Student: The target is a SpoVG-like protein from Candidatus Deianiraea vastatrix, possibly one domain of it: MNDYVTEINIEIVKPQNGLIGFANIVIEGNIYLFGIAIYKKLNAEGYRLLYPKKNGFSLFHPINKETSIAIEEAIFSKLKSVINKSCEGYDRYNSDNNSSL

The starting binder is a nanobody, numbered sequentially rather than by an antibody scheme: QVQLVESGGGLVQAGGSLRLSCAASGFTFSISDMHWYRQAPGKEREWVAAIIGEEGGTHYADSVKGRFTISRDNAKNTVYLQMNSLKPEDTAVYYCNVFKAEGADDLEIYWGQGTQVTVSA

A model of the two together, with the target as the first chain:
């Protein structure tokens, strides 16, 4: 894949109504976009994005499928890495002893 | 409760240096994007620099690129702005900032109180 999305930061939140976090991204090293919501799909595997809205209208959004897919692939790849790191920490903490399991 | 407290401002001659600090609390600092903005009298607040997430990618406004350096110390929950080669045009109140989302339609912006930087000719 190309370097279209050059930086990604995932902020995990307490899950609610499918919402699991937000992505903030940098496009081509030049455009900072914040607040892309990440939802876990209902009754399916995977995730979907919701671009920030005001009064029912997106503040920004991809205008073609290729761009939408490129953003999704970048964000979901980073998200899986973040989730796995959290699970590894949690598993070690709980599995050993009270202070370091 | 999110709190941001800036310090390190002051009066300095052109060509001088200052280091600003922003102490943060009330959120998970190490994974947050941190920003510096500034506001000169009679002007709109303008973006200066950002440090993105845990990996720490840095970005700068053209007017400060090469002179200012943003950094973070996650152990101290503190973001810094090292300002070198200061110019009178850098005179402003400097604010640190974080954006947080609380829900899909609930984006919040938090500011510190600001610290004054005055650069004399």

Where do they meet?

Tutor: Mainly on the target's strands, where aromatic Phe22, Tyr32 and Phe34 lie beside polar Asn9 and Asn24 and acidic Glu7 and Glu11. All three binder CDR loops take part. Every structure and effect on binding here is computed by a model, not measured. Each mutant is compared with its parent, the best design so far.

Student: What do the binder substitutions Phe99→Tyr and Leu107→Asn do?

Tutor: Both CDR3 residues rest against the target's Phe34, and Phe99 also meets its Tyr32. The pair brings a large predicted loss. The model cannot place the mutant reliably; added polarity beside those rings may be responsible.

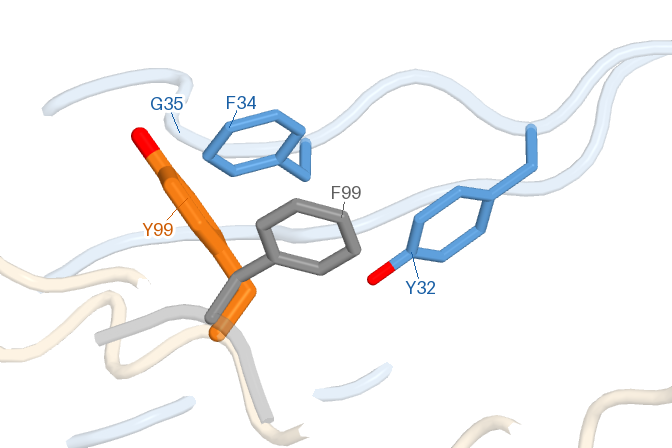
Phe99→Tyr overlaid on the parent's pose, with the old side chain gray, the new one orange, and target Tyr32, Phe34 and Gly35 blue. Dashes in these pictures mark polar contacts in a single prediction; the text counts only contacts that most of the models share.

Student: What about Gly53→Asp with Gly103→Asp?

Tutor: Gly53 in CDR2 grazes target Asn9, while Gly103 in CDR3 brushes target Leu19 and Phe22. Predicted binding is sharply reduced, with no dependable pose. Two new carboxylates may suit an already acidic site poorly, or the loops may need glycine's flexibility.

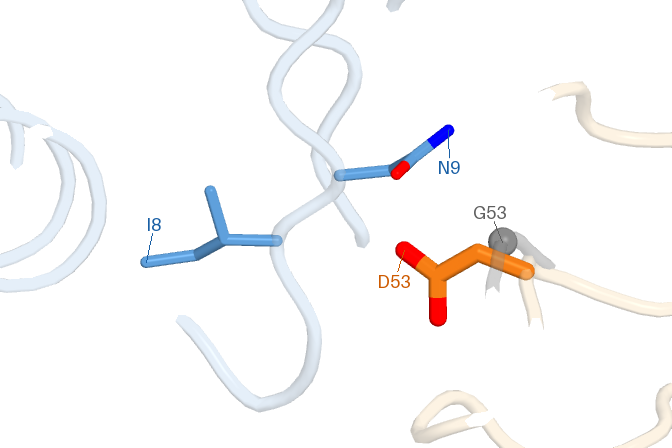
Gly53→Asp overlaid on the parent's pose, near target Ile8 and Asn9.

Student: And Gly53→Lys with Leu107→Val?

Tutor: These alter the light touch on target Asn9 and the packing on target Phe34. The mutant is much less likely to bind, by the model, and its placement is uncertain. Lysine might crowd CDR2, or valine might have too little reach.

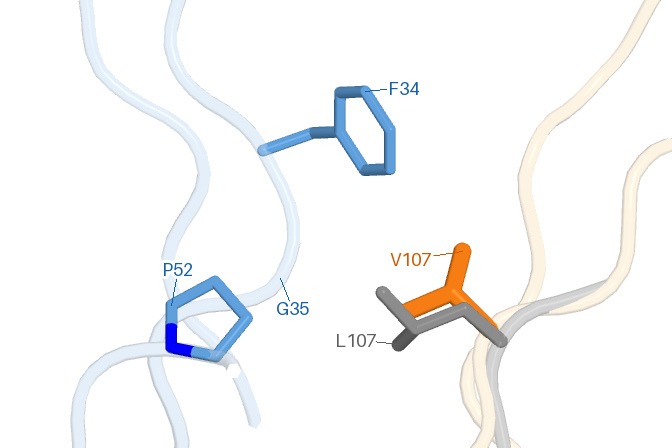
Leu107→Val beside target Phe34, Gly35 and Pro52.

Student: What does Leu107→Gln do alone?

Tutor: It replaces the leucine lying against target Phe34, and is predicted to diminish binding greatly. No reliable complex emerges. A neutral amide probably gives up hydrophobic packing without supplying anything in return.

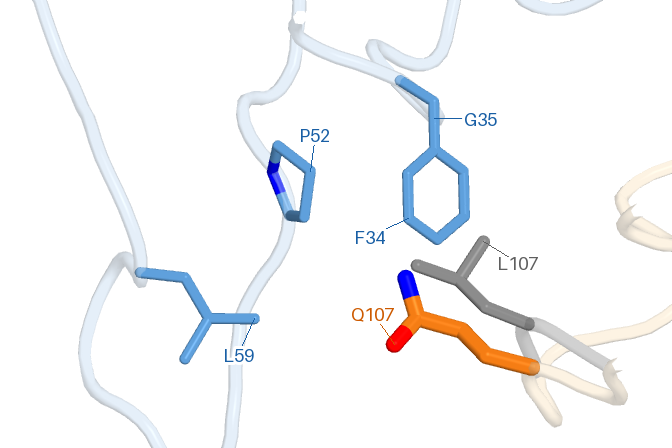
Leu107→Gln overlaid on the parent's pose, with target Phe34, Gly35, Pro52 and Leu59.

Student: How about Gly53→Asn with Phe99→Tyr?

Tutor: The glycine skims target Asn9, and the phenylalanine contacts target Tyr32 and Phe34. The predicted loss is large, and the binder finds no settled position. Either a side chain at 53 or the extra hydroxyl at 99 could be hard to accommodate.

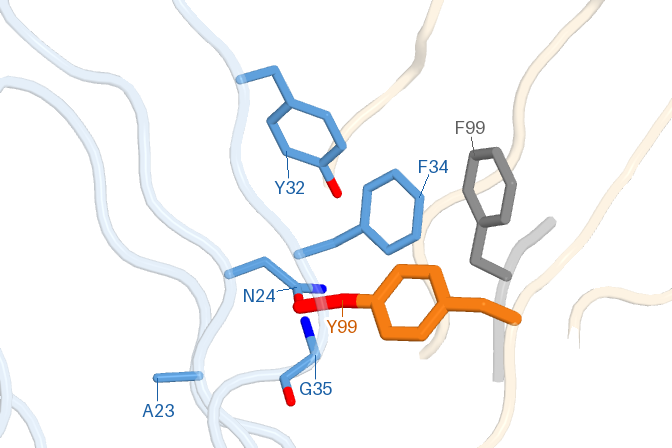
Phe99→Tyr among target Asn24, Tyr32 and Phe34.

Student: And Thr58→Val?

Tutor: Thr58 in CDR2 has no consistent target contact. Predicted binding is essentially unchanged, so the parent stays. Valine is similar in shape and makes no steady contact either, which probably explains the indifference.

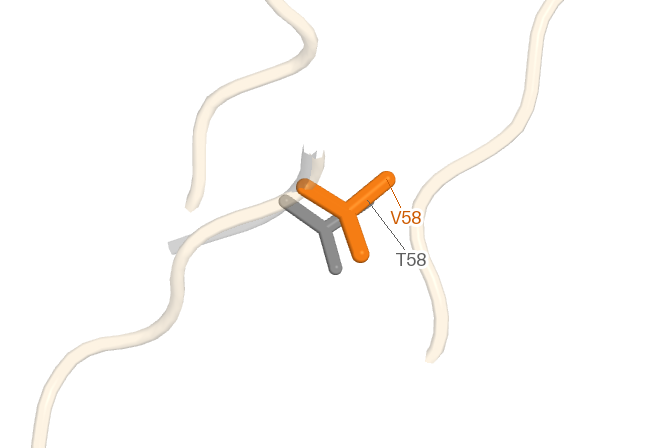
Thr58→Val, with no target residue near enough to draw.

Student: What happens with His35→Tyr and Leu107→Tyr?

Tutor: His35 in CDR1 leans on target Tyr32, and Leu107 on target Phe34. By the model, this mutant is far less likely to bind. There is no trustworthy pose to inspect, but two bulky rings may overfill the space against the target's aromatics.

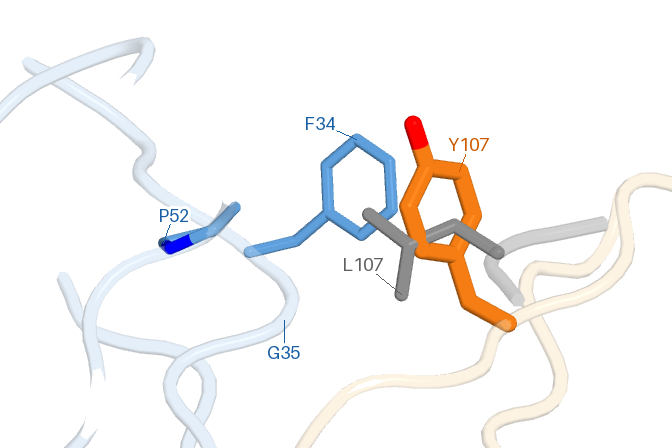
Leu107→Tyr overlaid on the parent's pose, beside target Phe34, Gly35 and Pro52.

Student: And Ile52→Ser with Phe99→Leu?

Tutor: Ile52 in CDR2 sits against target Glu7 and Tyr32, and Phe99 against target Tyr32 and Phe34. Predicted binding is greatly reduced, leaving the arrangement unresolved. Shrinking both side chains plausibly strips packing from around that tyrosine.

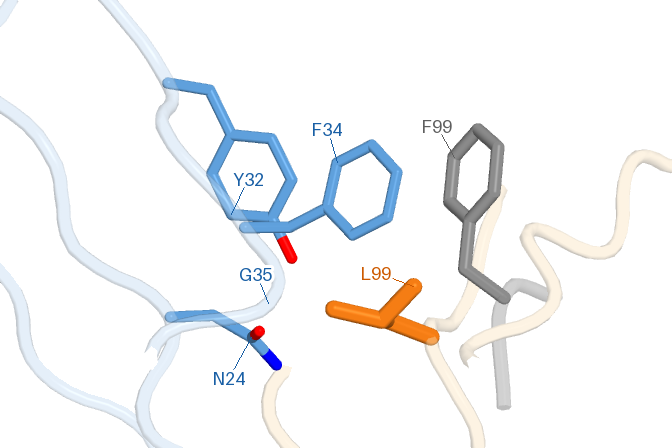
Phe99→Leu with target Asn24, Tyr32, Phe34 and Gly35.

Student: What about Asp33→Leu and His59→Leu?

Tutor: Asp33 in CDR1 hydrogen-bonds to target Asn9, Asn24 and Tyr32. His59 in CDR2 hydrogen-bonds to target Glu7 and touches target Val26. The result is a large predicted loss, without a credible pose. Leucine side chains cannot form those bonds, a likely cause, though the two substitutions are not separated here.

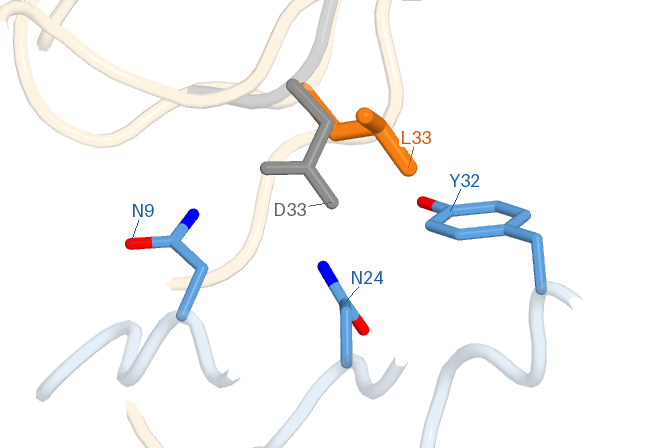
Asp33→Leu overlaid on the parent's pose, facing target Asn9, Asn24 and Tyr32.

Student: And Ala101→Arg?

Tutor: Ala101 in CDR3 touches target Phe22. The substitution is predicted to boost binding, and this mutant becomes the parent. Arginine keeps that contact, extends across target Phe34 and Gly35, and hydrogen-bonds to the Gly35 backbone. Its long stem seems to supply packing while its polar tip anchors it.

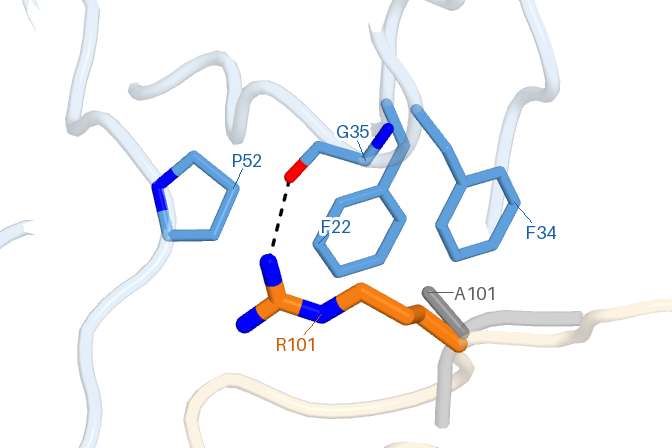
Ala101→Arg with target Phe22, Phe34, Gly35 and Pro52.

Student: What does Ile52→Leu do?

Tutor: The isoleucine contacts target Glu7 and Tyr32. Predicted binding stays about level, and the substitution is not kept. Leucine meets the same residues, so either branching pattern appears acceptable. The salt bridge from binder Glu55 to target Lys78 disappears, suggesting that it contributes little.

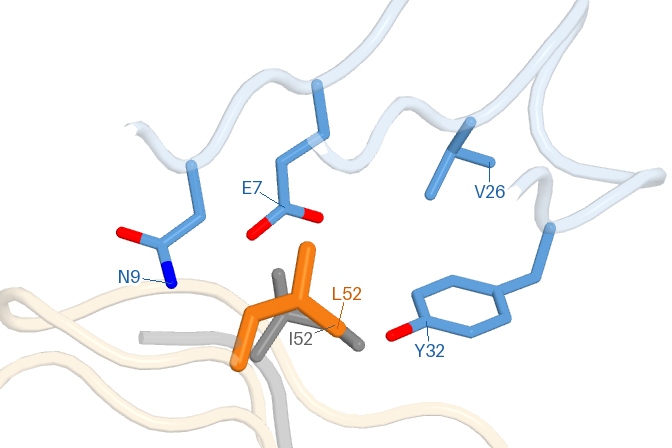
Ile52→Leu among target Glu7, Asn9, Val26 and Tyr32.

Student: How about Ile31→Leu with Asp33→Tyr?

Tutor: In CDR1, Ile31 makes a backbone hydrogen bond to target Asn9, next to Asp33's bonds with target Asn9, Asn24 and Tyr32. The pair is predicted to diminish binding severely, and no clear pose remains. Leucine retains the backbone groups, so bulky tyrosine is the likelier culprit, though that is an inference.

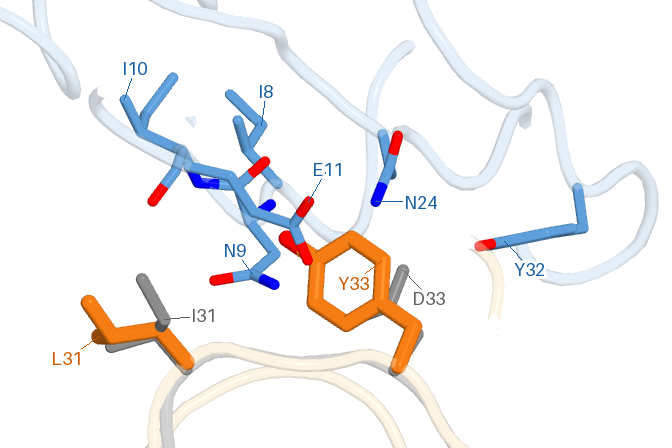
Ile31→Leu and Asp33→Tyr overlaid on the parent's pose, near target Asn9, Glu11, Asn24 and Tyr32.

Student: And Leu107→Arg with Glu108→Arg?

Tutor: Leu107 lies on target Phe34, while its CDR3 neighbour Glu108 has no steady partner. Predicted binding is improved, and both substitutions pass into the parent. Arg107 trades that packing for a hydrogen bond to the backbone of target Lys53; Arg108 makes no lasting contact. Binder Ile52 and His59 lose their contacts with target Glu7. Arginine's reach may provide compensation that glutamine could not, or the more positive loop may suit the site's acids. Neither substitution can take sole credit.

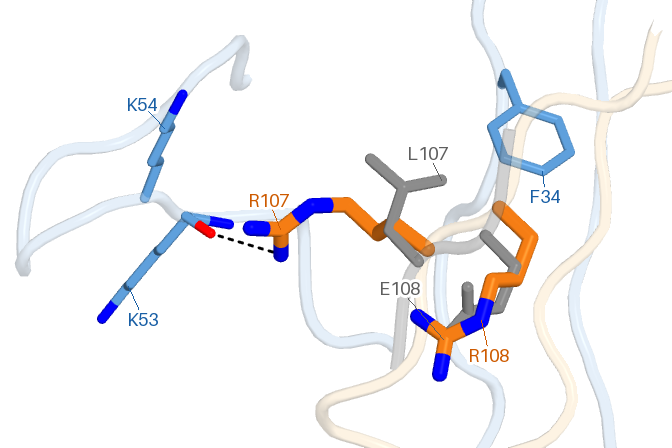
Leu107→Arg and Glu108→Arg with target Phe34, Lys53 and Lys54.

Student: What does Asp33→Leu do by itself?

Tutor: Asp33 bonds to target Asn9, Asn24 and Tyr32, but also sits near the like charge of target Glu11. Replacing it gives a large predicted loss and no reliable placement. The hydrogen bonds appear to be worth much more than any relief from repulsion.

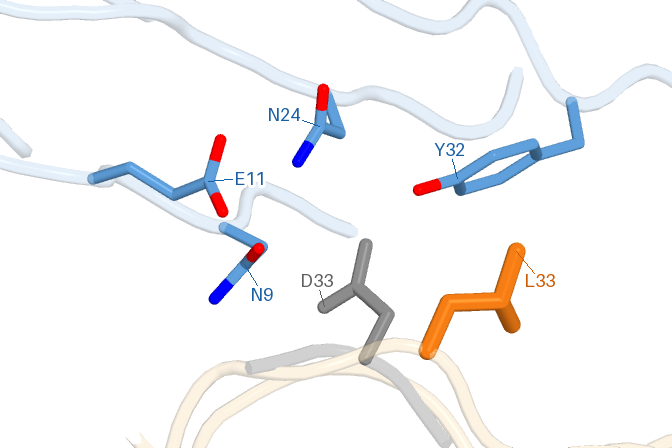
Asp33→Leu facing target Asn9, Glu11, Asn24 and Tyr32.

Student: And Gly103→Asp with Arg107→Gly?

Tutor: Gly103 lightly touches target Gln16, Leu19 and Phe22, and Arg107 bonds to the backbone of target Lys53. The mutant is less likely to bind, by the model. Asp103 keeps only the same glancing contacts and Gly107 has no steady one, although binder Ile52 regains target Glu7. The missing bond or the more negative loop could explain it.

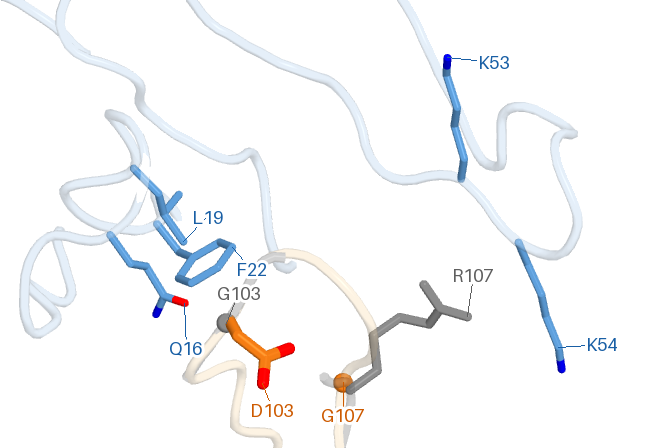
Gly103→Asp and Arg107→Gly with target Gln16, Leu19, Phe22 and Lys53.

Student: What about Glu55→Lys with Lys100→Asp?

Tutor: Glu55 in CDR2 forms a salt bridge with target Lys78, and Lys100 in CDR3 with target Glu11. Predicted binding is strongly reduced, and the pose becomes uncertain. Both reversals would bring like charges together, which is probably costlier than merely losing a bridge.

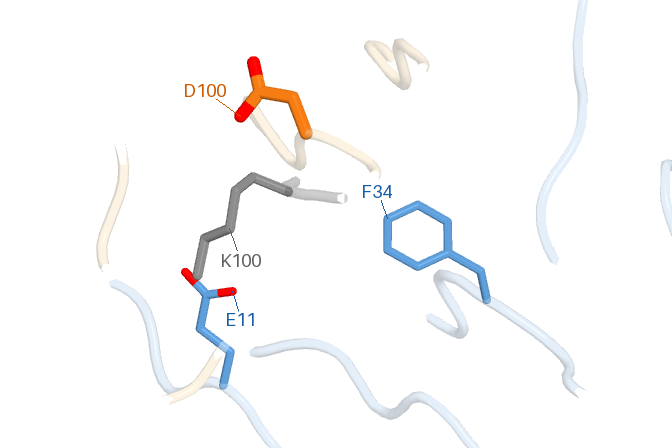
Lys100→Asp near target Glu11 and Phe34.

Student: And Phe99→Lys?

Tutor: In this parent, Phe99 packs only against target Phe34. There is a predicted gain, so Lys99 is carried forward. Lysine still lies against that ring, and binder Ile52 recovers its contact with target Glu7. A flexible hydrocarbon stem with a positive tip may suit an aromatic surface near acids, but the contacts alone do not settle the reason.

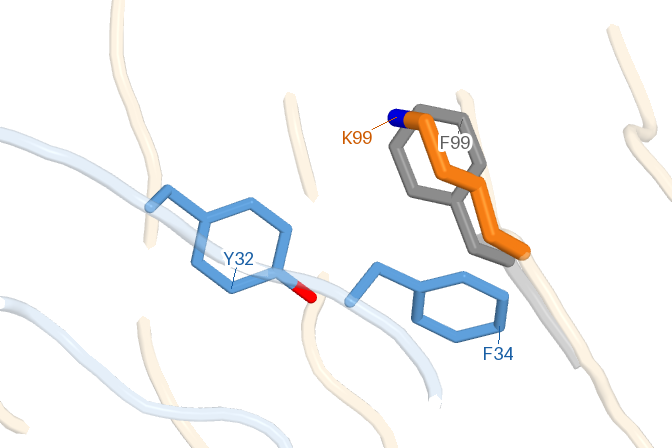
Phe99→Lys beside target Tyr32 and Phe34.

Student: How about Lys99→Ala with Arg101→Trp?

Tutor: Both residues touch target Phe34; Arg101 also covers target Phe22 and Gly35 and bonds to the latter's backbone. By the model, the mutant is much less likely to bind. Ala99 still meets the ring, and Trp101 keeps the packing and adds target Pro52. Yet the Gly35 bond goes, as do binder Glu102's backbone bond to target Gln16 and binder Ile52's contact with target Glu7. Binder Asp33 is no longer close to target Glu11. Extra packing apparently cannot replace the lost bonds and positive charges.

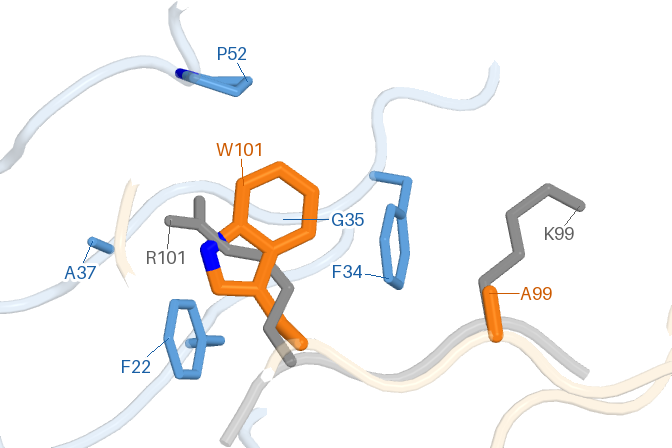
Lys99→Ala and Arg101→Trp with target Phe22, Phe34, Gly35 and Pro52.

Student: And Gly53→Thr?

Tutor: Gly53 only just reaches target Asn9. The predicted loss is large. Threonine packs against that asparagine and hydrogen-bonds to it, while binder Glu55 gains a bridge to target Lys85 and binder Arg107 meets target Leu59. However, Ile52 and Glu102 again lose target Glu7 and Gln16, and Asp33 leaves the vicinity of target Glu11. Such scattered changes suggest that a side chain here shifts the whole binder, outweighing the local bond.

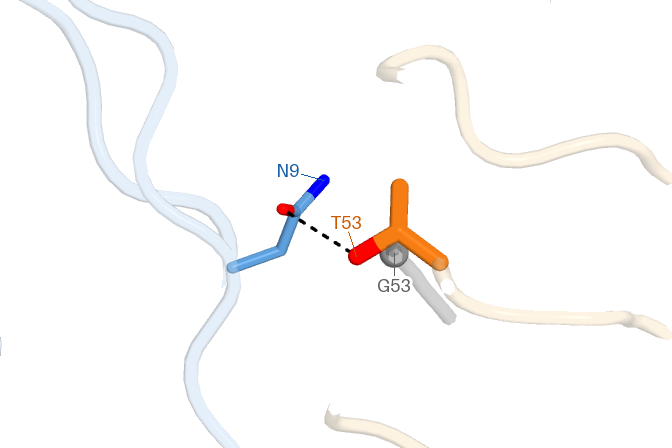
Gly53→Thr beside target Asn9.

Student: Which design comes out best overall?

Tutor: The one carrying Phe99→Lys, Ala101→Arg, Leu107→Arg and Glu108→Arg, all in CDR3. Its predicted binding is greatly improved over the start, and the model is confident of its interface. Its sequence is: QVQLVESGGGLVQAGGSLRLSCAASGFTFSISDMHWYRQAPGKEREWVAAIIGEEGGTHYADSVKGRFTISRDNAKNTVYLQMNSLKPEDTAVYYCNVKKREGADDRRIYWGQGTQVTVSA

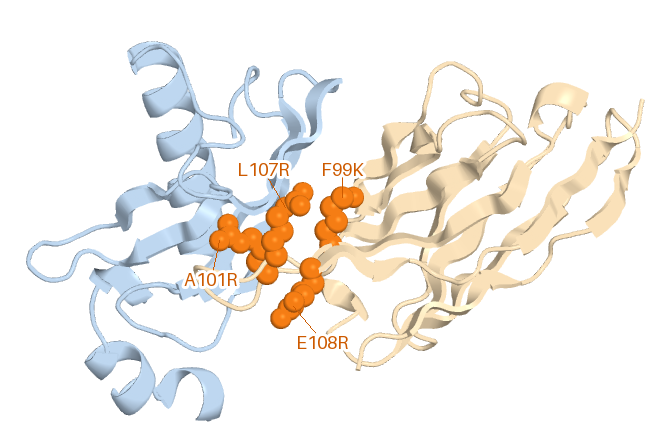
The final complex, with the target pale blue, the binder pale orange and the side chains that differ from the start as orange spheres.

Student: So what does this target want from a binder?

Tutor: The predictions favor aspartate at binder position 33, bonding to target Asn9, Asn24 and Tyr32, with binder His35 and an isoleucine or leucine at 52 against that tyrosine. Backbone bonds from binder Ile31 and Glu102 reach target Asn9 and Gln16.

In CDR3 they favor long, positive side chains: Lys99 on target Phe34, Lys100 paired with target Glu11, and Arg101 spanning target Phe22 and Phe34 to the Gly35 backbone. Arginines at 107 and 108 are favored as a pair, although neither holds a steady contact in the final complex.

They argue against leucine at 33, glutamine at 107 and replacing Gly53, and every mutant that adds an acid to CDR3 shows a predicted loss, though always alongside another substitution. A new contact seems to help only when the rest of the interface can accommodate it.